Mutations in a helical minibinder against an archaeal hydrogenase maturation protease

A glutamate set among leucines and isoleucines is the most distinctive residue of this site on an archaeal hydrogenase maturation protease. Its helix and a second one offer a largely nonpolar surface to a 72-residue minibinder. All structures and binding outcomes described here are computed predictions, not measurements.

Target sequence: MNTLVLGIGSPIMTDDAIGLRTLEELEKMNLEGVTLQEACTSGLDLIEVMIGYDRVIIIDAIMNYGEKPGMVMVLDRDAFSNSVHGINAHEANIPSTIELGLKLAPDTFPKDIKFVAVEVNDVFTVNDKMTPEVEAALPEAVNTVLRLIKE

Starting binder: DEEARAERVEAEAREMLAEFARARRAERREDESGDSGGPSPRTRRRRRRRVRRLRRRLRPLVRYLLEVLLSQ

A model of the two together, with the target as the first chain:
């Protein structure tokens, strides 16, 4: 089984770093059968990186969805519309890109797609440090991804 | 009409994406092999140019199809 883990976000927009920070911790572990990659949000670029994997796990910040900042959740693609990165009116969001990938490459595009979503406080302030609640959630985010990999 | 155009573009993108994915897979295998038994440098360069051309052609098709999906 080939697994792709995608980290989404920005290292300089406060809590928007959580996906990338989680990826950094996973990189230290030399996981067998797992590819770790930072993702861009452009439509073709996302489709290109996902094609050929059996399973994709996407790590991203989510806002106004969970009960409190720092909450780590495993979501299906339908719930991902609340992603911090899915709201640009002039660019395709991730759910629409996944839908198109399944239409264009039904035999090779992954059908097992999960989101490890972390509820965040702030993705609007330029800051290379995350808020305390989100920083404290980092180990749980890492362990959640590891749990999904073993399933 | 608009629906027929979208279906034609989708069919073209599907074929082109399959070719693109095959070329990308071959490229990855070459990079993973450190063995001198692999394809020549000229063959590798030709394959990389093909991948770049396919990506350039695919991007507007994918953008169009995503715009169609978002308009629904």
């Amino acid at each position: 089984m080939n697994t792709l883990v995608l980290g989404i976000g920005s290292p300089i927009m406060t809590d928007d770093a959580i996906g990338l920070r989680t990826l950094e911790e996973l990189e230290k572990m030399n996981l067998e059968g797992v590819t770790l990659q930072e993702a861009c949000t452009s439509g073709l670029d996302l489709i290109e990186v996902m094609i050929g994997y059996d399973r994709v796990i996407i790590i991203d910040a989510i806002m106004n969805y969970g009960e409190k900042p720092g909450m780590v959740m495993v979501l299906d693609r339908d719930a991902f519309s609340n992603s911090v990165h899915g709201i640009n009116a002039h660019e395709a969001n991730i759910p629409s890109t996944i839908e198109l990938g399944l239409k264009l490459a039904p035999d090779t595009f992954p059908k097992d797609i999960k989101f490890v979503a972390v509820e965040v406080n702030d993705v609007f302030t330029v800051n290379d440090k995350m808020t305390p609640e989100v920083e404290a959630a980092l180990p749980e985010a890492v362990n959640t991804v590891l749990r999904l990999i073993k399933e | 009409d608009e629906e027929a155009r979208a279906e034609r573009v989708e069919a073209e993108a599907r074929e082109m994406l399959a070719e693109f994915a095959r070329a990308r897979r071959a490229e990855r295998r070459e990079d993973e092999s450190g063995d001198s038994g692999g394809p020549s440098p000229r063959t590798r360069r030709r394959r990389r140019r093909r991948v770049r051309r396919l990506r350039r052609r695919l991007r507007p098709l994918v953008r169009y199809l995503l715009e169609v999906l978002l308009s629904q």

The binder's first helix lays Leu17 against target Ile47, Ile51 and Leu104, while its Arg24 pairs with that glutamate, Glu48. Its second helix covers target Leu44 with Leu58 and Val62, and target Leu100 with Leu65 and Leu66. Each round mutates the reference, meaning the best binder so far, and is compared with it.

In round 1, what F20M, R25M, L65K and L66F do is sharply reduce predicted binding. The variant has no reliable placement, so its contacts are unknown. One plausible cost is the charged lysine replacing a leucine that lay against target Leu100 and Leu104.

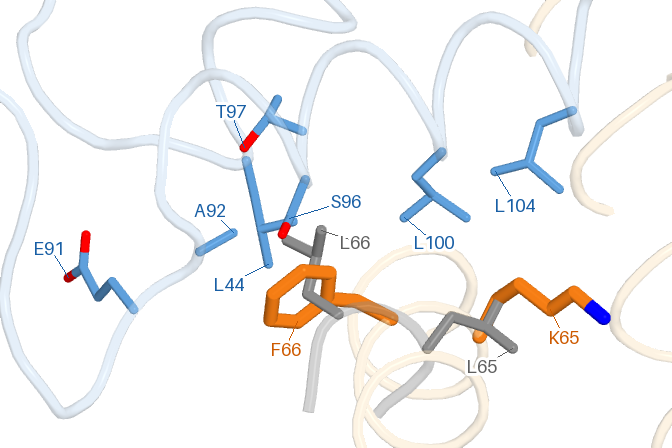
L66F and L65K near target Leu44, Leu100 and Leu104, with old side chains in gray, new ones in orange and target residues in blue. Only one of the repeated predictions is pictured each time, with dashes for its possible hydrogen bonds; the text counts only contacts that most of the models share.

Benchmarked against the reference, the round 2 variant, R14Q, L17F, L66P and L70F, ranks far lower for predicted binding. Its position is also unresolved. Proline probably disrupts the second helix, while the first loses both its central leucine and the arginine that hydrogen-bonded to the backbone of target Lys103.

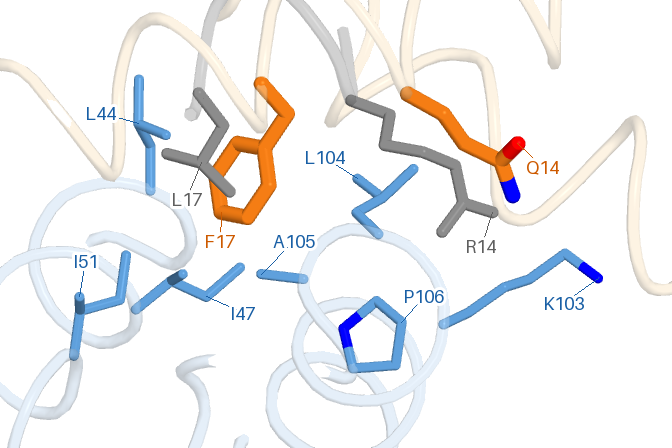
L17F and R14Q near target Ile47, Ile51, Lys103 and Leu104.

In round 3, R55Q, L65I, L66F and L70M yield a binder predicted to grip much less firmly. Binder Gln55 trades a salt bridge with target Glu48 for a hydrogen bond, and Ile65 keeps target Leu104 but loses Leu100. The bulkier Phe66 reaches target Leu44 and Ala92, while Met70 makes no lasting contact. Binder Ala13 and Leu17 also lose packing, suggesting that the changes unsettle the first helix.

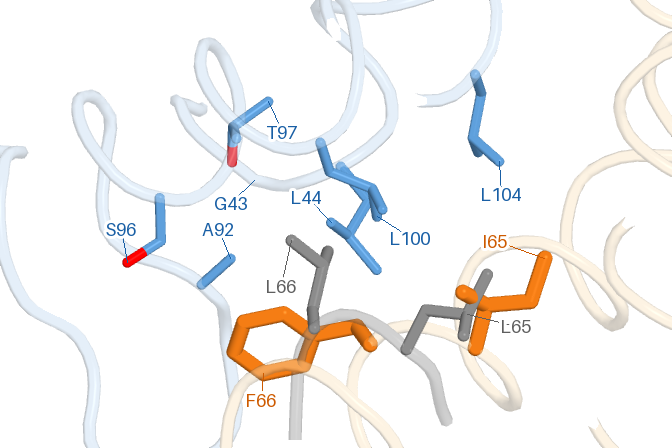
L66F and L65I near target Leu44, Ala92, Leu100 and Leu104.

If R28I and L69N are applied, in round 4, predicted binding goes down. Binder Ile28 finds new partners in target Asn2, Gly52 and Tyr53, but Asn69 gives up the leucine's packing on target Glu99. The salt bridge from binder Arg24 and the packing of Leu58 on target Leu44 also disappear. The peripheral gains apparently do not cover these losses.

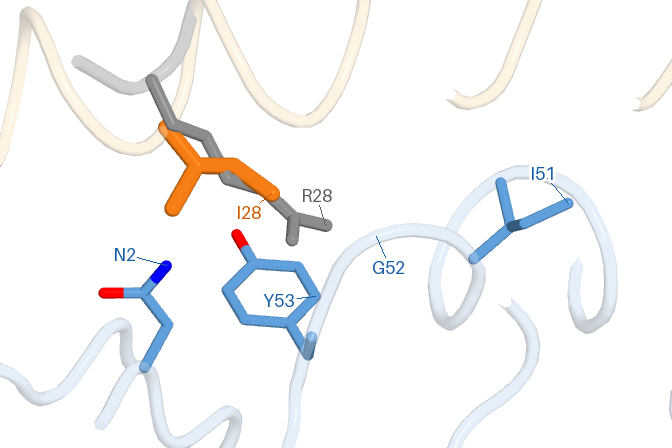
R28I near target Asn2, Gly52 and Tyr53, with the old binder laid onto the new pose.

For R24N and L65M in round 5, the predicted verdict is strongly unfavorable. The short, neutral Asn24 cannot keep the salt bridge to target Glu48, and Met65 holds target Leu100 but not Leu104. Either loss could be responsible.

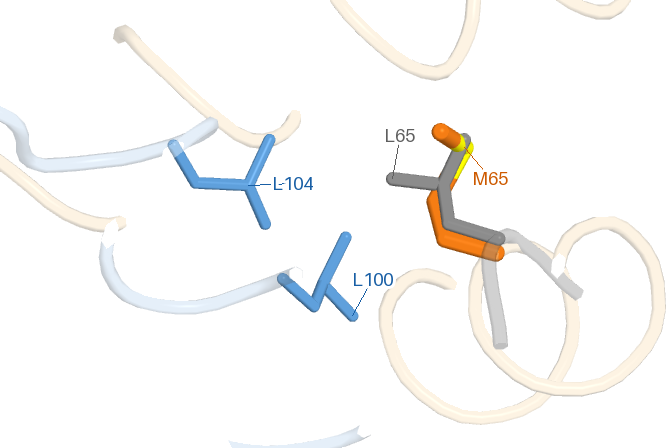
L65M beside target Leu100 and Leu104.

What A13Q, L17F, R24Y and L65I do in round 6 is greatly weaken predicted binding. No dependable arrangement emerges. Three of the replaced residues touched target Leu104, so the larger glutamine and phenylalanine may crowd a closely fitted patch.

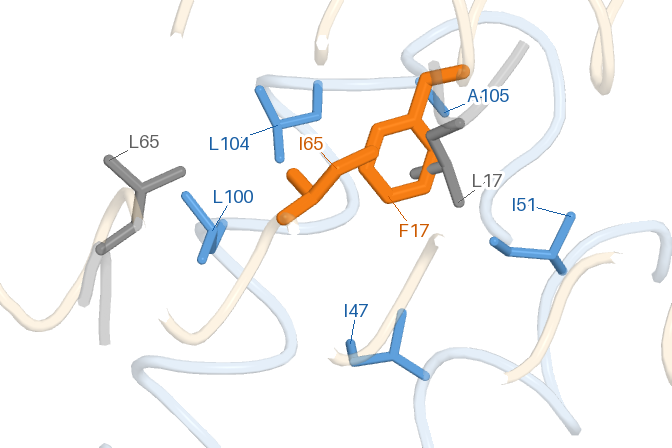
L17F and L65I near target Ile47, Ile51, Leu100 and Leu104.

Set against the reference, F20A and R55S in round 7 rank about equally for predicted binding. Binder Ala20 only grazes target Glu48, where phenylalanine packed, and Ser55 replaces the salt bridge to that residue with hydrogen bonds. The binder shifts, and its Arg14 gains a hydrogen bond to the backbone of target Leu104. Neither original side chain seems essential, but the reference is retained.

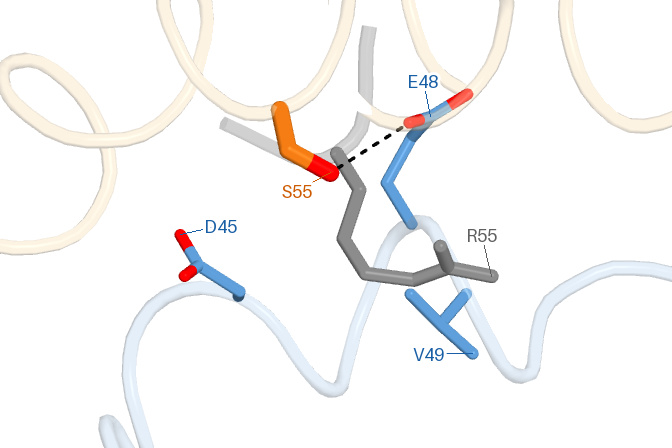
R55S near target Asp45, Glu48 and Val49, with the old binder laid onto the new pose.

In round 8, L17F and L65F give a binder with a far weaker predicted grip. Binder Phe17 keeps the leucine's partners and adds target Leu44 and Ala105, yet binder Ala13 and Phe65 both lose contact with target Leu104. The rings may be too bulky for the helices to seat well, despite the wider reach of Phe17.

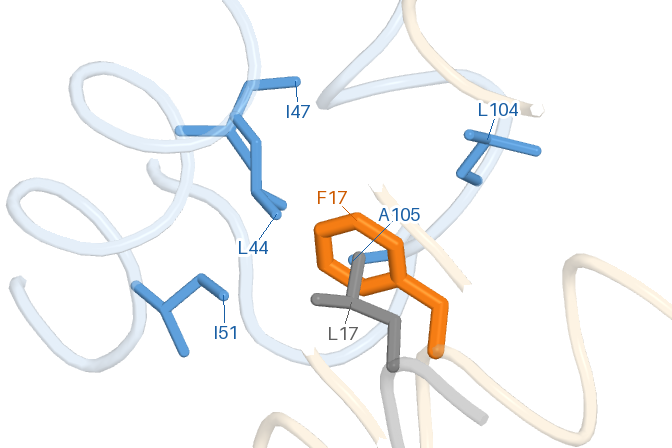
L17F among target Leu44, Ile47, Ile51, Leu104 and Ala105.

With A21V and L70N applied in round 9, predicted binding goes up. Binder Val21 packs against target Ile51, which alanine scarcely reached, and Asn70 hydrogen-bonds to target Ser96, which leucine only brushed. Each new side chain matches the polarity of its partner, and either could explain the gain, although binder Leu17 loses contact with target Ile47. This variant becomes the reference.

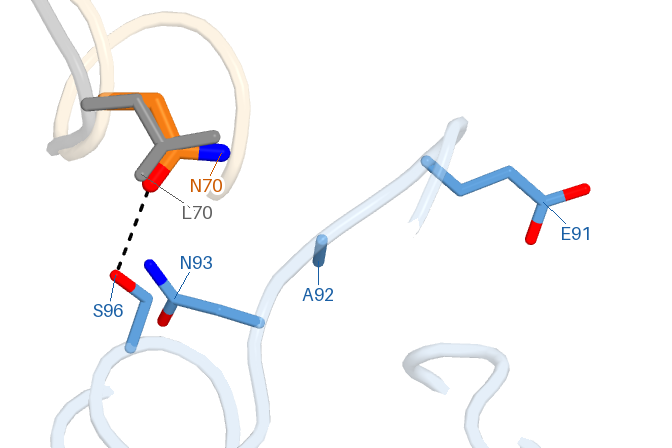
L70N near target Ala92, Asn93 and Ser96.

For P41G and R59V in round 10, the predicted verdict is neutral. Binder position 41 makes no lasting contact in either form. Val59 forfeits the salt bridge to target Asp45, and binder Arg24 and Arg55 lose theirs to Glu48. New packing by binder Leu17 and Phe20, with a hydrogen bond from Arg25, may compensate. The reference stands.

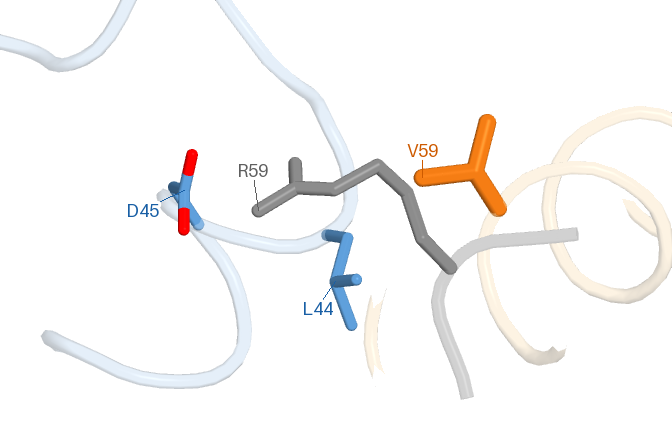
R59V near target Leu44 and Asp45.

What R8A, F20Y, R55D and L66I do in round 11 is boost predicted binding. Binder Tyr20 adds target Leu44 to its packing on Glu48, and Ile66 exchanges target Ala92 and Ser96 for Thr97 while keeping Leu100. Ala8 lies outside the interface. Asp55 loses a salt bridge and sits near the like-charged target Asp45, which would ordinarily be a cost. Binder Arg25 now pairs with target Glu48 in place of Arg24. No single mutation can be credited, and all four enter the reference.

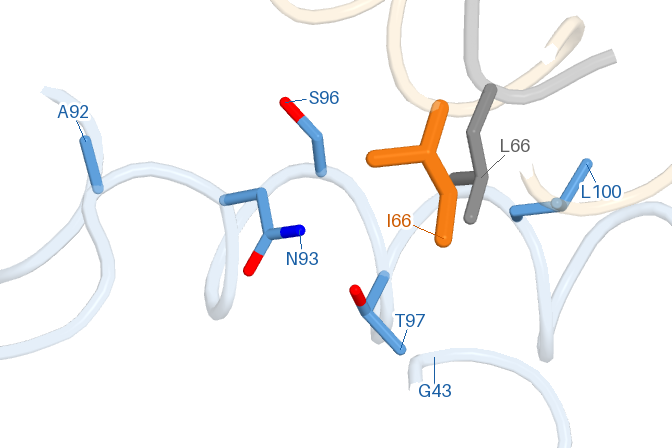
L66I near target Ala92, Ser96, Thr97 and Leu100.

Benchmarked against this reference, R24A and L69I in round 12 rank about level for predicted binding. Binder Arg24 now hardly reaches target Glu48, so alanine probably removes little. Ile69 preserves the leucine's packing on target Ser96, Glu99 and Leu100. Neither mutation is kept.

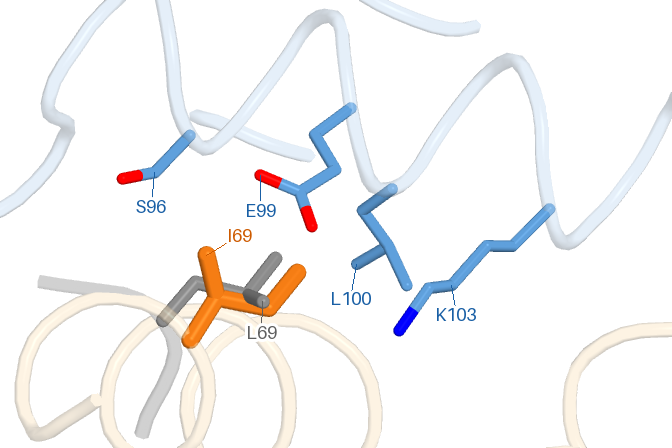
L69I beside target Ser96, Glu99 and Leu100.

In round 13, E10L, L17A, D55S and L58S yield a binder expected to hold far less firmly. The variant cannot be placed with confidence. Shrinking binder Leu17 and Leu58 probably strips nonpolar cover from target Leu44, Ile47, Ile51 and Leu104.

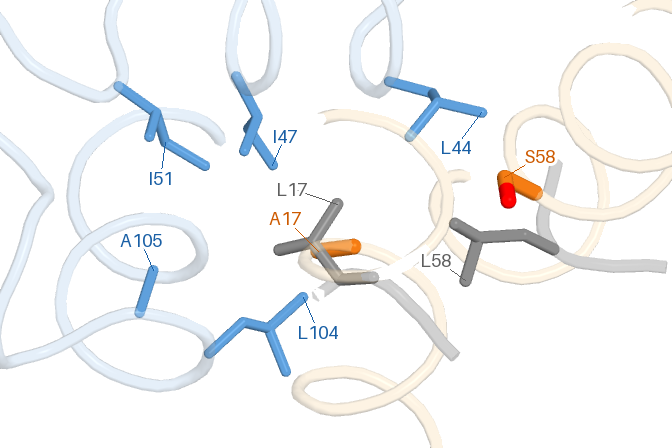
L17A and L58S near target Leu44, Ile47, Ile51 and Leu104, with the variant laid onto the earlier design's pose.

If R59Q and V62A are applied, in round 14, predicted binding falls steeply. Binder Gln59 still packs on target Leu44 but loses the hydrogen bond to Ser42 and the salt bridge to Asp45. Ala62 no longer spans target Leu44 and Leu100, and binder Ile66 leaves target Thr97. Since round 10 tolerated the loss of Arg59, albeit in an earlier reference, the smaller side chain at 62 is the likelier cause.

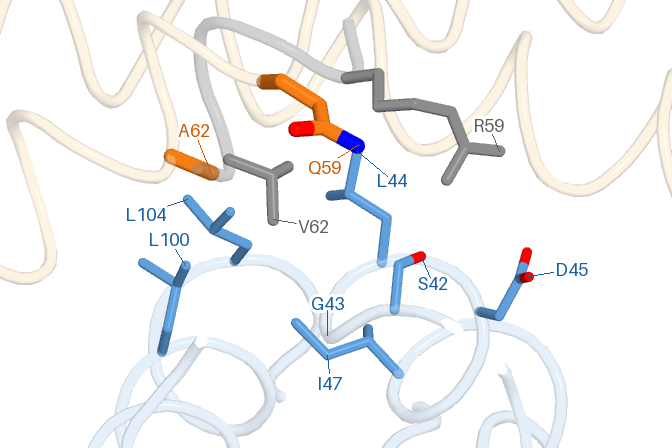
R59Q and V62A near target Ser42, Leu44, Asp45 and Leu100.

For E10M and L69I in round 15, the predicted verdict is little change. Binder Met10 extends the glutamate's packing on target Lys103 to Leu100 and Leu104, but binder Ala13 loses Leu104, perhaps offsetting this. Ile69 again keeps the same partners as leucine. The reference is unchanged.

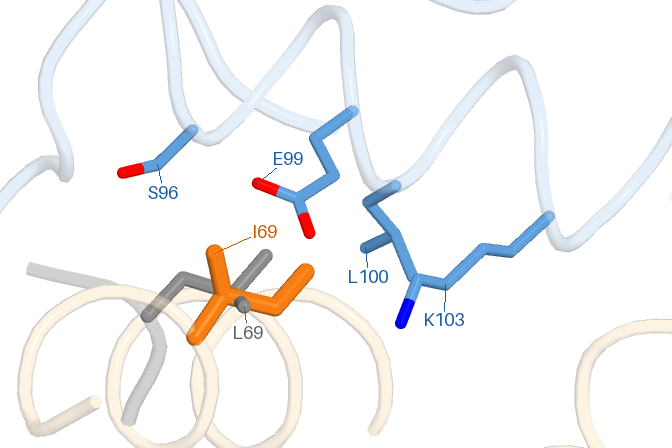
L69I near target Ser96, Glu99, Leu100 and Lys103.

What R14K, L17I, L65F and I66T do in round 16 is cut predicted binding severely. With no trustworthy complex, the cause is uncertain. All four replaced residues touched target Leu100 or Leu104, suggesting that even conservative changes of shape or polarity may add up there.

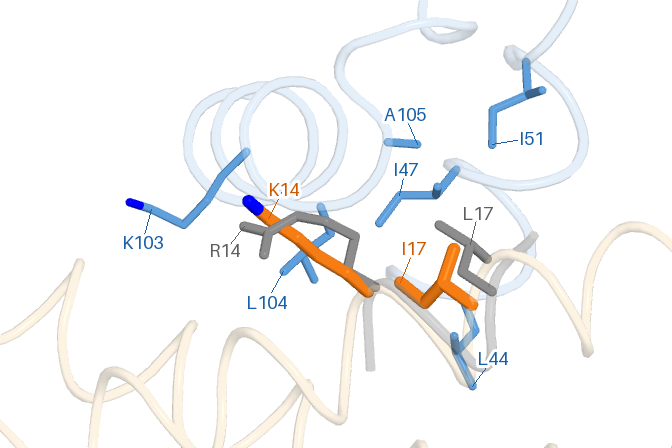
L17I and R14K near target Ile47, Ile51, Lys103 and Leu104.

Compared with the reference, R14A, L17F, R25M and V62E in round 17 rank far lower for predicted binding. Binder Ala14 loses the hydrogen bond to the backbone of target Lys103, and Met25 abandons target Glu48 and Ile51. Phe17 again spreads its contacts while binder Ala13 and Tyr20 lose theirs. Glu62 hydrogen-bonds to the backbone of target Leu44 but leaves Leu100, placing a charge on a nonpolar surface. Several of these changes probably contribute.

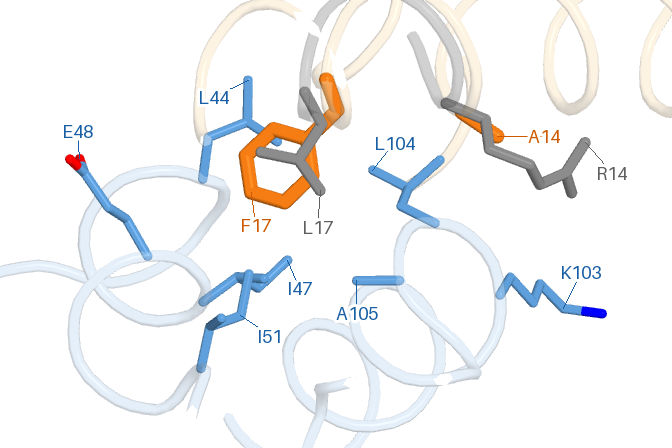
L17F and R14A near target Leu44, Ile47, Ile51, Lys103 and Leu104.

The best design overall is the round 11 variant, which carries R8A, F20Y, A21V, R55D, L66I and L70N. Its predicted binding is far better than that of the starting binder, and its interface is modelled with confidence.

Final binder: DEEARAEAVEAEAREMLAEYVRARRAERREDESGDSGGPSPRTRRRRRRRVRRLDRRLRPLVRYLIEVLNSQ

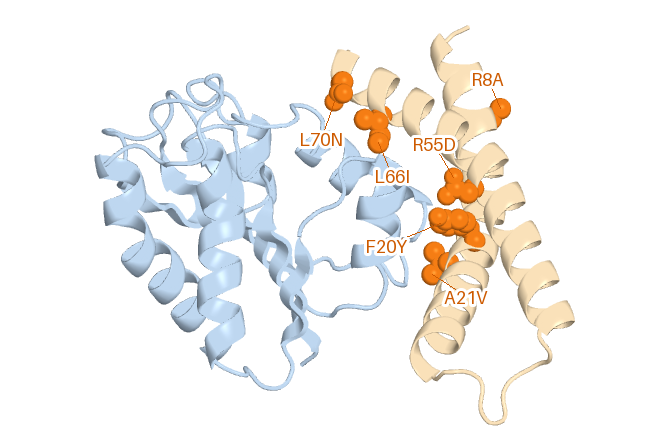
The final complex, with the target in pale blue, the binder in pale orange and side chains that differ from the start as orange spheres.

The predictions favor medium-sized aliphatic side chains over target Leu44, Ile47, Ile51, Leu100 and Leu104. On the binder, that means leucine at 17, 58 and 65, valine at 21 and 62, isoleucine at 66, and leucine or isoleucine at 69, with a small residue at 13 and room for tyrosine at 20. Around this core, they favor Arg14 reaching the backbone of target Lys103, Arg25 and Arg28 pairing with target Glu48, and Asn70 bonding to target Ser96. Binder positions 10, 24, 55 and 59 appear more forgiving. The changes to avoid are aromatic rings at 17, 65 or 66, smaller or charged residues in the core, and proline within the second helix. Every variant altering binder position 17, 62 or 65 has much weaker predicted binding, although each also carries other mutations.